Reading a nanobody interface on a DsrE/DsrF-like protein

The surface this nanobody covers, on a DsrE/DsrF-like family protein from Psittacicella, has two parts. One is a loop with greasy side chains around a glutamate. The other is a stretch of helix and loop rich in aromatic rings. All structures and outcomes here come from model predictions, and none has been measured.

Target sequence: MKLFIFRHSALSFQIQENLLRLEVYIQSLIASGQEPKEKVLVFVENLALPLVINQNVLEFSHQVRLVALKFQELIRKYNIEMICCSRSLLEWGYATEWVVLPEDKIGVHDLFNSEKYNIEQIFV

Starting nanobody: EVQLVESGGGLVEAGGSLRLSCVASGLTSSLKIMAWFRQVPGQEREFVSHIALKSGATYYADSVKGRFTISRDNAKNAMYLQMNELKPDDTAVYYCAAVRSLFGPLLSEEGYDFWGQGTQVTVSS

Predicted structure:
């Protein structure tokens, strides 16, 4: 699997570039007849937490909200496995119930050593 | 251009209750979160609780969960902290804080743009 880590501000160039890499890779998988859900893992932490927070609970700026909705649509449309860092949620004062994805997708800090995932490449 | 004024502090015996109030004035319509912090002399400000003004969603520090209740009245531009089962360790200056743009961590001072001057809470044993 390829791991996409989102840790920068939703308004940063780093987030825009990483989101573009994710989109391009998903389209290449579709074009080759592969299932994106089997090849892609997404991890969200730190400054990127607004990407996964329920916008009805916390009201972020319009620009942040647009990026978050695009991100969430991409994850839902292709059924991408996403993990939200539980340590980041705690440090930022966000309740786990505010994450828009199933609670079993809220990961621990030690994602990269998990035997569950065969990570071939990491994008940040 | 946003001013926050706390009130309701005082002296109370352990096991007692107090209710703090914070009234916001000025350009308040764009505020998103209000919070309570507390500070013991010689220590950094400690997060107590925050409330999302639109949704009413609340978050509490573990040390106060179940004893303190945060609430708001948007018509009055006010936030409240009901403090029950007070302990000597709750003795501190309590600060009201508010933020317009959610760019920083809400458990730390950096997450907030505006601050009140504080109100003293003293819990005697």
């Amino acid at each position: 699997m390829k791991l996409f880590i989102f840790r920068h501000s939703a308004l940063s160039f780093q987030i825009q570039e990483n989101l573009l890499r994710l989109e391009v890779y998903i389209q290449s998988l579709i074009a080759s007849g592969q299932e994106p859900k089997e090849k892609v893992l997404v991890f969200v932490e730190n400054l990127a937490l607004p990407l996964v927070i329920n916008q009805n609970v916390l009201e972020f700026s319009h620009q942040v909200r647009l990026v978050a909705l695009k991100f969430q649509e991409l994850i839902r449309k292709y059924n991408i496995e996403m993990i939200c860092c539980s340590r980041s949620l705690l440090e930022w004062g966000y309740a786990t119930e505010w994450v828009v994805l199933p609670e079993d997708k809220i990961g621990v800090h030690d994602l990269f050593n998990s035997e569950k995932y065969n990570i071939e490449q990491i994008f940040v | 251009e946003v001013q926050l004024v706390e009130s309701g502090g005082g002296l109370v015996e352990a096991g007692g209750s107090l209710r703090l109030s914070c009234v916001a004035s000025g350009l308040t319509s764009s505020l998103k979160i209000m919070a309570w912090f507390r500070q013991v002399p010689g220590q950094e400000r400690e997060f107590v609780s925050h409330i999302a003004l639109k949704s009413g969603a609340t978050y509490y520090a573990d040390s106060v969960k179940g004893r303190f209740t945060i609430s708001r009245d948007n018509a009055k531009n006010a936030m409240y902290l009901q403090m029950n089962e007070l302990k000597p360790d709750d003795t501190a200056v309590y600060y009201c804080a508010a933020v317009r743009s959610l760019f920083g961590p809400l458990l730390s001072e950096e997450g907030y743009d505006f601050w009140g001057q504080g109100t003293q809470v003293t819990v005697s044993s």

Numbering runs sequentially along each chain, with no antibody scheme. Changes are always in the binder, and each candidate is compared with the baseline, the best design so far.

Problem: Lys54 in CDR2 forms a salt bridge with target Glu59. Is Lys54Pro predicted to improve, impair or maintain binding?

Solution: It likely impairs binding greatly, and no reliable complex emerges. Proline removes the positive charge and constrains the backbone, and either effect could be responsible.

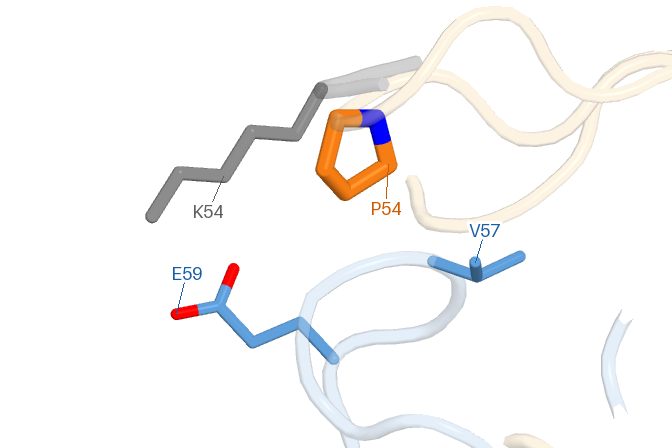
Lys54Pro near target Val57 and Glu59, with the old side chain gray, the new one orange and target residues blue. In every panel, a dashed line is a polar contact in that particular model; the discussion ignores those that don't recur across predictions.

Problem: In CDR2, Ser55 touches target Val57 and hydrogen-bonds to its backbone, while Tyr59 lies against target Gly93, Tyr94, Ala95 and Trp98. Leu106 in CDR3 touches target Tyr94 and shares a backbone hydrogen bond with Trp92. Say we engineer Ser55Asp/Tyr59Trp/Leu106Arg. Gain, loss or no real change in predicted binding?

Solution: A large loss, with no dependable placement. New charges beside nonpolar groups or the larger ring may fit poorly, but their effects cannot be separated.

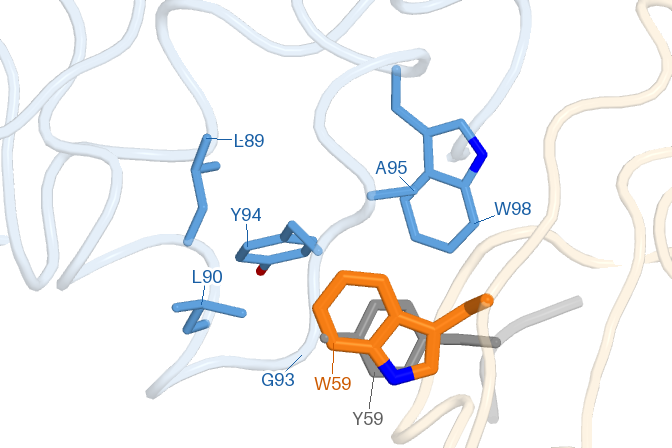
Tyr59Trp with target Gly93, Tyr94, Ala95 and Trp98.

Problem: Leu102 in CDR3 rests on target Leu58 and Phe60, Ser55 bonds to target Val57, and Tyr59 covers target Gly93 to Ala95 and Trp98. If we introduce Ser55Gly/Tyr59Gln/Leu102Tyr, does predicted binding go down?

Solution: Yes, it drops sharply, leaving the binder's position uncertain. Losing a hydroxyl at 55, losing a ring at 59 and crowding at 102 are all plausible causes.

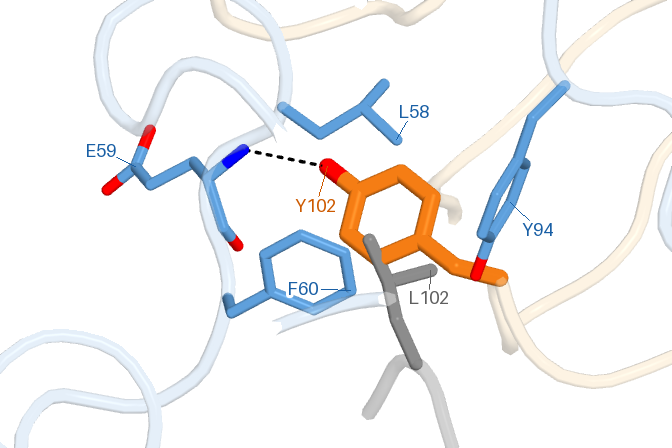
Leu102Tyr with target Leu58, Glu59, Phe60 and Tyr94.

Problem: Phe103 in CDR3 only grazes target Leu47, Val64 and Trp92. What happens to predicted affinity with Phe103Asn?

Solution: It holds about steady, and the baseline stays. Asparagine still brushes target Leu47 and Trp92, which suggests that the ring contributes little at this edge.

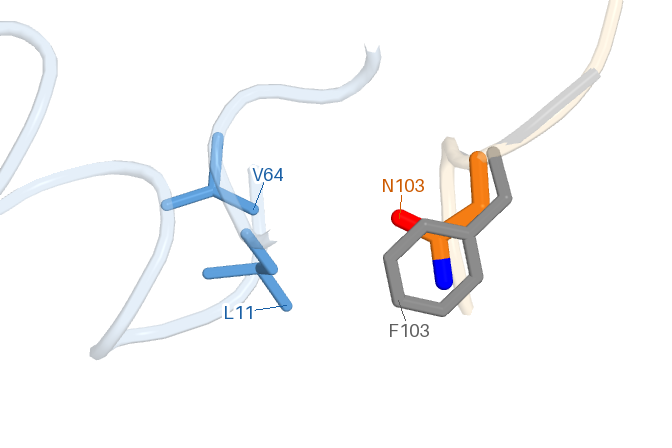
Phe103Asn with target Leu11 and Val64.

Problem: In CDR1, Lys32 leans on target Glu59 and forms a salt bridge with it, and Ile33 skims target Leu58. Tyr59 covers target Gly93 to Ala95 and Trp98. Is Lys32His/Ile33Val/Tyr59Ser expected to improve, impair or maintain binding?

Solution: It likely impairs binding, and the complex is poorly defined. Mostly neutral histidine is a weak partner for glutamate, and serine cannot cover what a ring does. Either may matter.

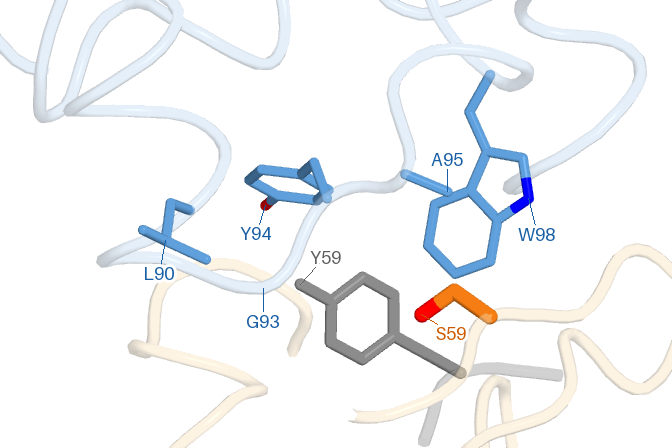
Tyr59Ser with target Gly93, Tyr94, Ala95 and Trp98.

Problem: In CDR2, Ala52 barely reaches target Val57 and Leu58, Thr58 grazes target Trp98, and Tyr59 covers target Gly93 to Ala95 and Trp98. Say we engineer Ala52Val/Thr58Ile/Tyr59Phe. Gain, loss or no real change in modelled binding?

Solution: Gain, and this candidate becomes the baseline. Val52 nestles against target Leu58 and Trp98, Ile58 remains peripheral, and Phe59 keeps target Gly93 to Ala95 while releasing Trp98. Binder Ile33 now packs against target Leu58, and binder Leu107 against target Leu90, although Lys32 loses its packing and salt bridge with target Glu59. Better nonpolar fit probably outweighs that loss, but no single change can claim the credit.

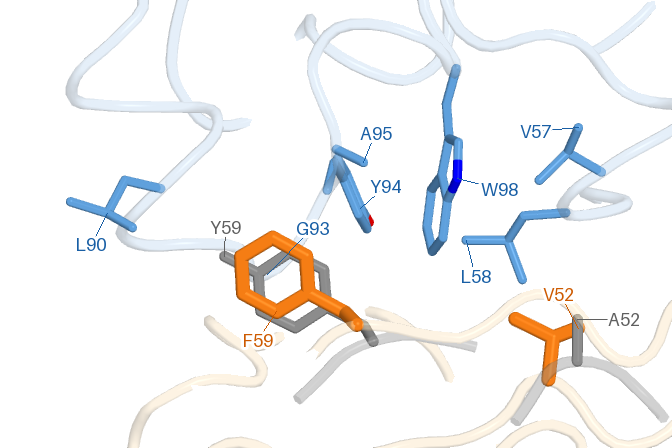
Tyr59Phe and Ala52Val with target Val57, Leu58, Gly93, Tyr94, Ala95 and Trp98.

Problem: Lys54 pairs with target Glu59, Phe59 lies on target Gly93 to Ala95, and Leu102 meets target Leu58 and Phe60. If we introduce Lys54Gly/Phe59Tyr/Leu102Ile, does predicted binding go down?

Solution: Yes, steeply, with no trustworthy complex. As with proline at 54, the salt bridge is forfeited, though the added hydroxyl and altered branching could also contribute.

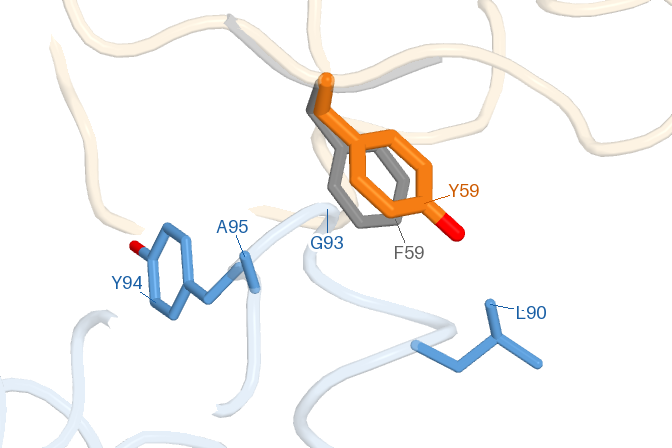
Phe59Tyr overlaid on the baseline pose, with target Leu90, Gly93, Tyr94 and Ala95.

Problem: Ser55 bonds to the backbone of target Val57, Leu102 meets target Leu58 and Phe60, and Gly104 in CDR3 skims target Trp92. What happens to computed affinity with Ser55Lys/Leu102Met/Gly104Trp?

Solution: It rises, and all three changes are carried forward. Lys55 gives up the hydrogen bond but lies along target Asn56 and Val57. Met102 keeps leucine's partners, and Trp104 still only skims target Trp92. Binder His50 trades packing on target Trp98 for Gly93. Binder Leu107 gains a backbone hydrogen bond with target Glu91, while Leu106 loses its own with target Trp92. CDR3 may settle more favorably, but the contacts single out no cause.

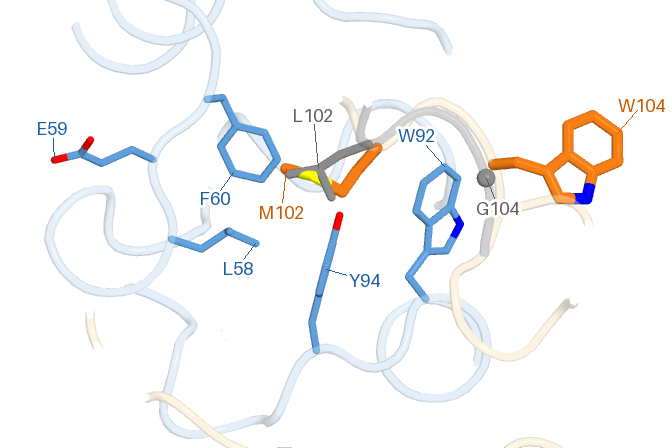
Leu102Met and Gly104Trp with target Leu58, Phe60, Trp92 and Tyr94.

Problem: Lys32 now hydrogen-bonds to the backbone of target Glu59. Phe59 covers target Gly93 to Ala95, and Pro105 in CDR3 sits against target Glu91 and Trp92. Is Lys32Arg/Phe59Tyr/Pro105Asn predicted to improve, impair or maintain binding?

Solution: It likely impairs binding severely, and the binder cannot be placed with confidence. Removing proline may loosen CDR3, although the other two changes remain suspects.

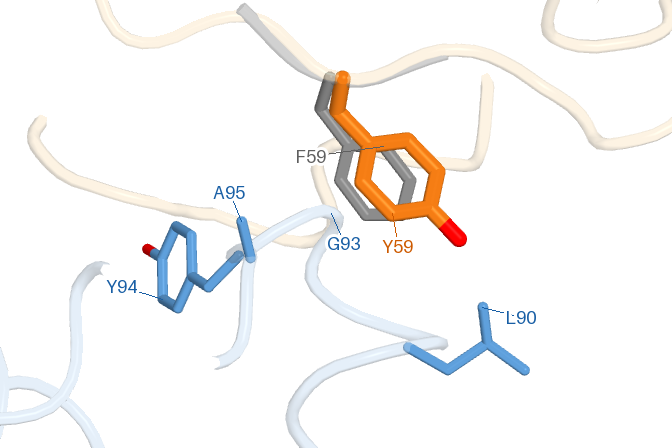
Phe59Tyr superimposed on the baseline pose beside target Leu90, Gly93, Tyr94 and Ala95.

Problem: Ile58 grazes target Trp98, Met102 rests on target Leu58 and Phe60, and Phe103 brushes target Leu47 and Trp92. Say we engineer Ile58Val/Met102Arg/Phe103Val. Gain, loss or no real change in predicted binding?

Solution: A large loss, without a credible complex. Arginine is the likeliest cause, since it brings charge to a greasy patch while the other changes are peripheral, but it is not tested alone.

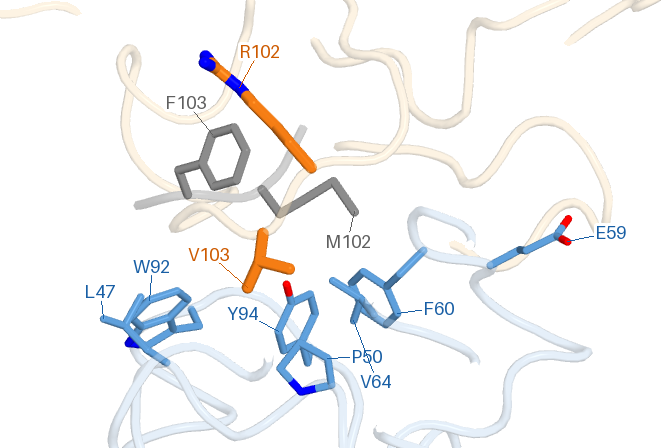
Phe103Val and Met102Arg with target Leu47, Phe60, Val64 and Trp92.

Problem: His50 in CDR2 touches target Gly93 and hydrogen-bonds to its backbone. Lys54 pairs with target Glu59, and Lys55 lies along target Asn56 and Val57. If we introduce His50Tyr/Lys54Ile/Lys55Ile, does modelled binding go down?

Solution: Yes, it falls a long way, and no convincing arrangement appears. Isoleucine cannot form a salt bridge, and tyrosine may be too long for histidine's place, so several causes are possible.

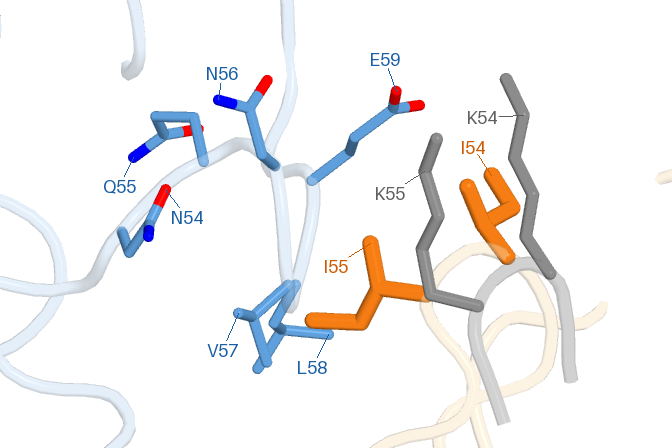
Lys55Ile and Lys54Ile overlaid on the baseline pose, with target Asn56, Val57, Leu58 and Glu59.

Problem: Val52 packs against target Leu58 and Trp98, Lys54 pairs with target Glu59, and Phe59 covers target Gly93 to Ala95. What happens to predicted affinity with Val52Ile/Lys54His/Phe59Tyr?

Solution: It falls sharply, and the docking is unreliable. Histidine probably cannot match lysine's reach and charge, though extra bulk at 52 or 59 may share the blame.

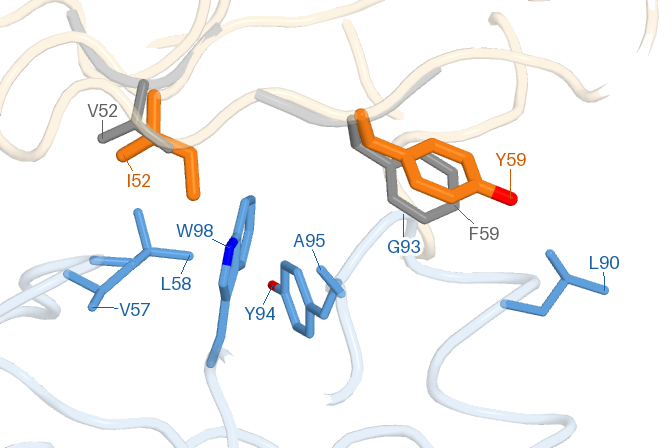
Phe59Tyr and Val52Ile overlaid on the baseline pose, with target Leu58, Gly93, Tyr94, Ala95 and Trp98.

Problem: Phe59 covers target Gly93 to Ala95, Met102 meets target Leu58 and Phe60, and Trp104 skims target Trp92. Is Phe59Tyr/Met102Leu/Trp104Gly expected to improve, impair or maintain binding?

Solution: It likely impairs binding greatly, with no well-defined complex. All three residues occur in the starting design, so their effect appears to depend on context. Every candidate restoring Tyr59 fares badly, but each carries other changes too.

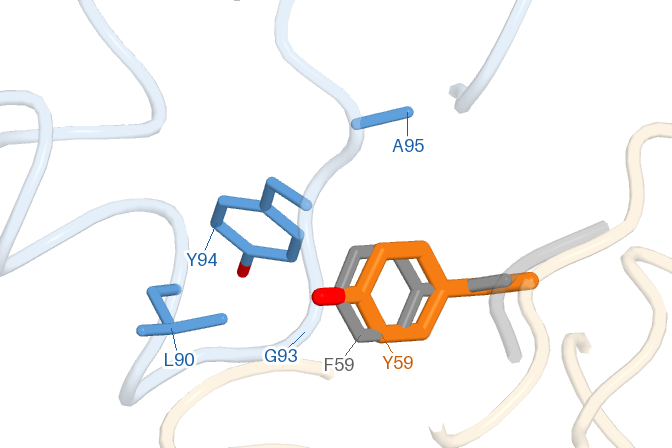
Phe59Tyr with target Leu90, Gly93, Tyr94 and Ala95.

Problem: Leu107 in CDR3 rests against target Leu90 and Glu91 and shares a backbone hydrogen bond with the latter. Say we engineer Leu107His. Gain, loss or no real change in computed binding?

Solution: A large loss, and the binder's placement becomes doubtful. Histidine has the same backbone groups, so its flat, polar side chain probably fits poorly where leucine packs.

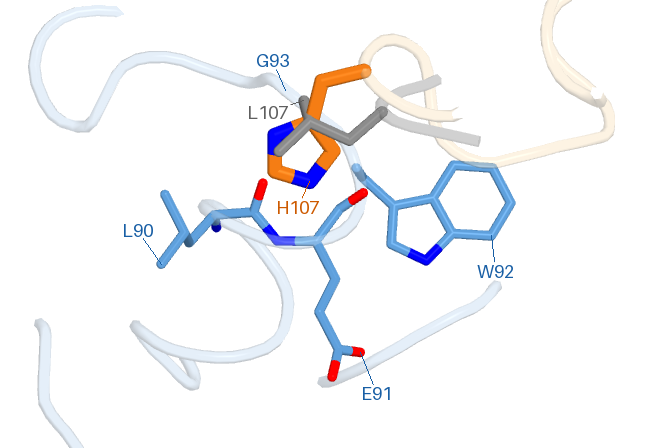
Leu107His with target Leu90, Glu91, Trp92 and Gly93.

Problem: Pro105 sits against target Glu91 and Trp92. If we introduce Pro105Leu, does predicted binding go down?

Solution: Yes, it drops heavily, with no reliable complex. Both greasy leucine here and polar asparagine in the earlier combination fare badly, suggesting that proline's compact shape or backbone constraint is what counts.

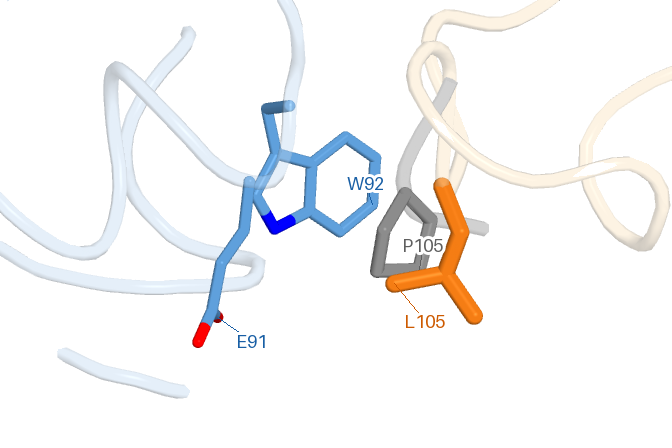
Pro105Leu overlaid on the baseline pose, with target Glu91 and Trp92.

Problem: Lys55 lies along target Asn56 and Val57. What happens to predicted affinity with Lys55Thr?

Solution: It rises, and Thr55 joins the baseline. Threonine keeps the packing on target Val57 and regains the hydrogen bond to its backbone that serine once made. A short hydroxyl side chain with an added methyl group seems to suit both needs.

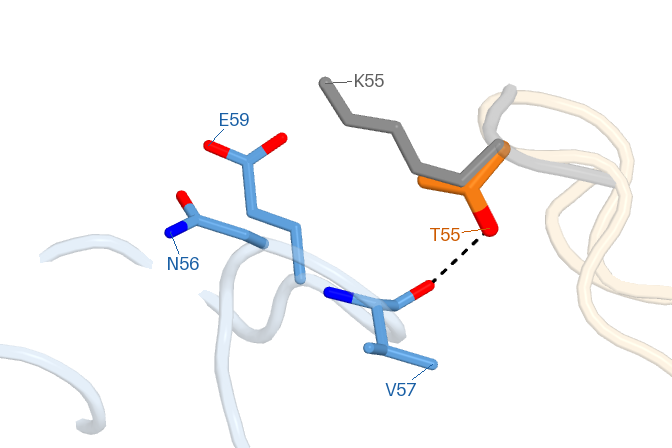
Lys55Thr with target Asn56, Val57 and Glu59.

The best design overall carries Ala52Val/Ser55Thr/Thr58Ile/Tyr59Phe/Leu102Met/Gly104Trp. It is predicted to bind far better than the start, and its interface is modelled with confidence.

Final nanobody: EVQLVESGGGLVEAGGSLRLSCVASGLTSSLKIMAWFRQVPGQEREFVSHIVLKTGAIFYADSVKGRFTISRDNAKNAMYLQMNELKPDDTAVYYCAAVRSMFWPLLSEEGYDFWGQGTQVTVSS

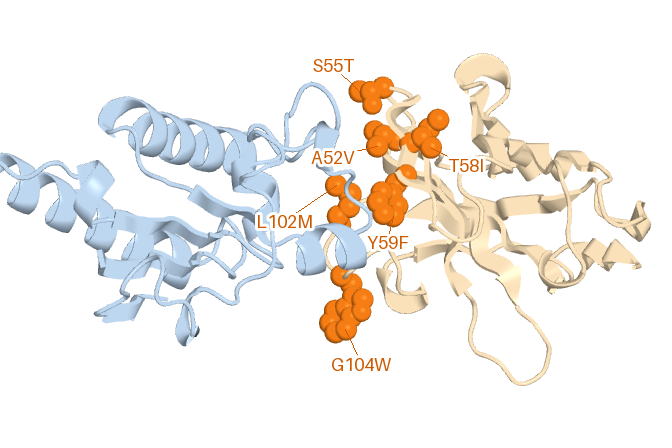
The whole final complex, with the target pale blue, the binder pale orange and side chains that differ from the start as orange spheres.

On the target's glutamate-bearing loop, the predictions favor lysine at binder position 54 to pair with Glu59, and threonine at 55 to pack against Val57 and bond to its backbone. Binder Lys32 reaches the backbone of target Glu59. Nonpolar binder residues complete this side, with Val52 against target Leu58 and Trp98, and Met102 against target Leu58 and Phe60.

On the aromatic stretch, they favor binder His50 bonding to target Gly93, Phe59 over target Gly93 to Ala95, and Ala57 against target Trp98. Binder Pro105 and Leu107 fit against target Leu90 to Trp92, while the backbones of Leu106 and Leu107 bond to target Glu91. Binder position 103 tolerates asparagine.

The clearest things to avoid are proline at binder position 54, leucine at 105 and histidine at 107, each damaging alone in the predictions. Other replacements of Lys54, charge at 102 and a return to Tyr59 also look unfavorable, though that evidence comes only from combined changes.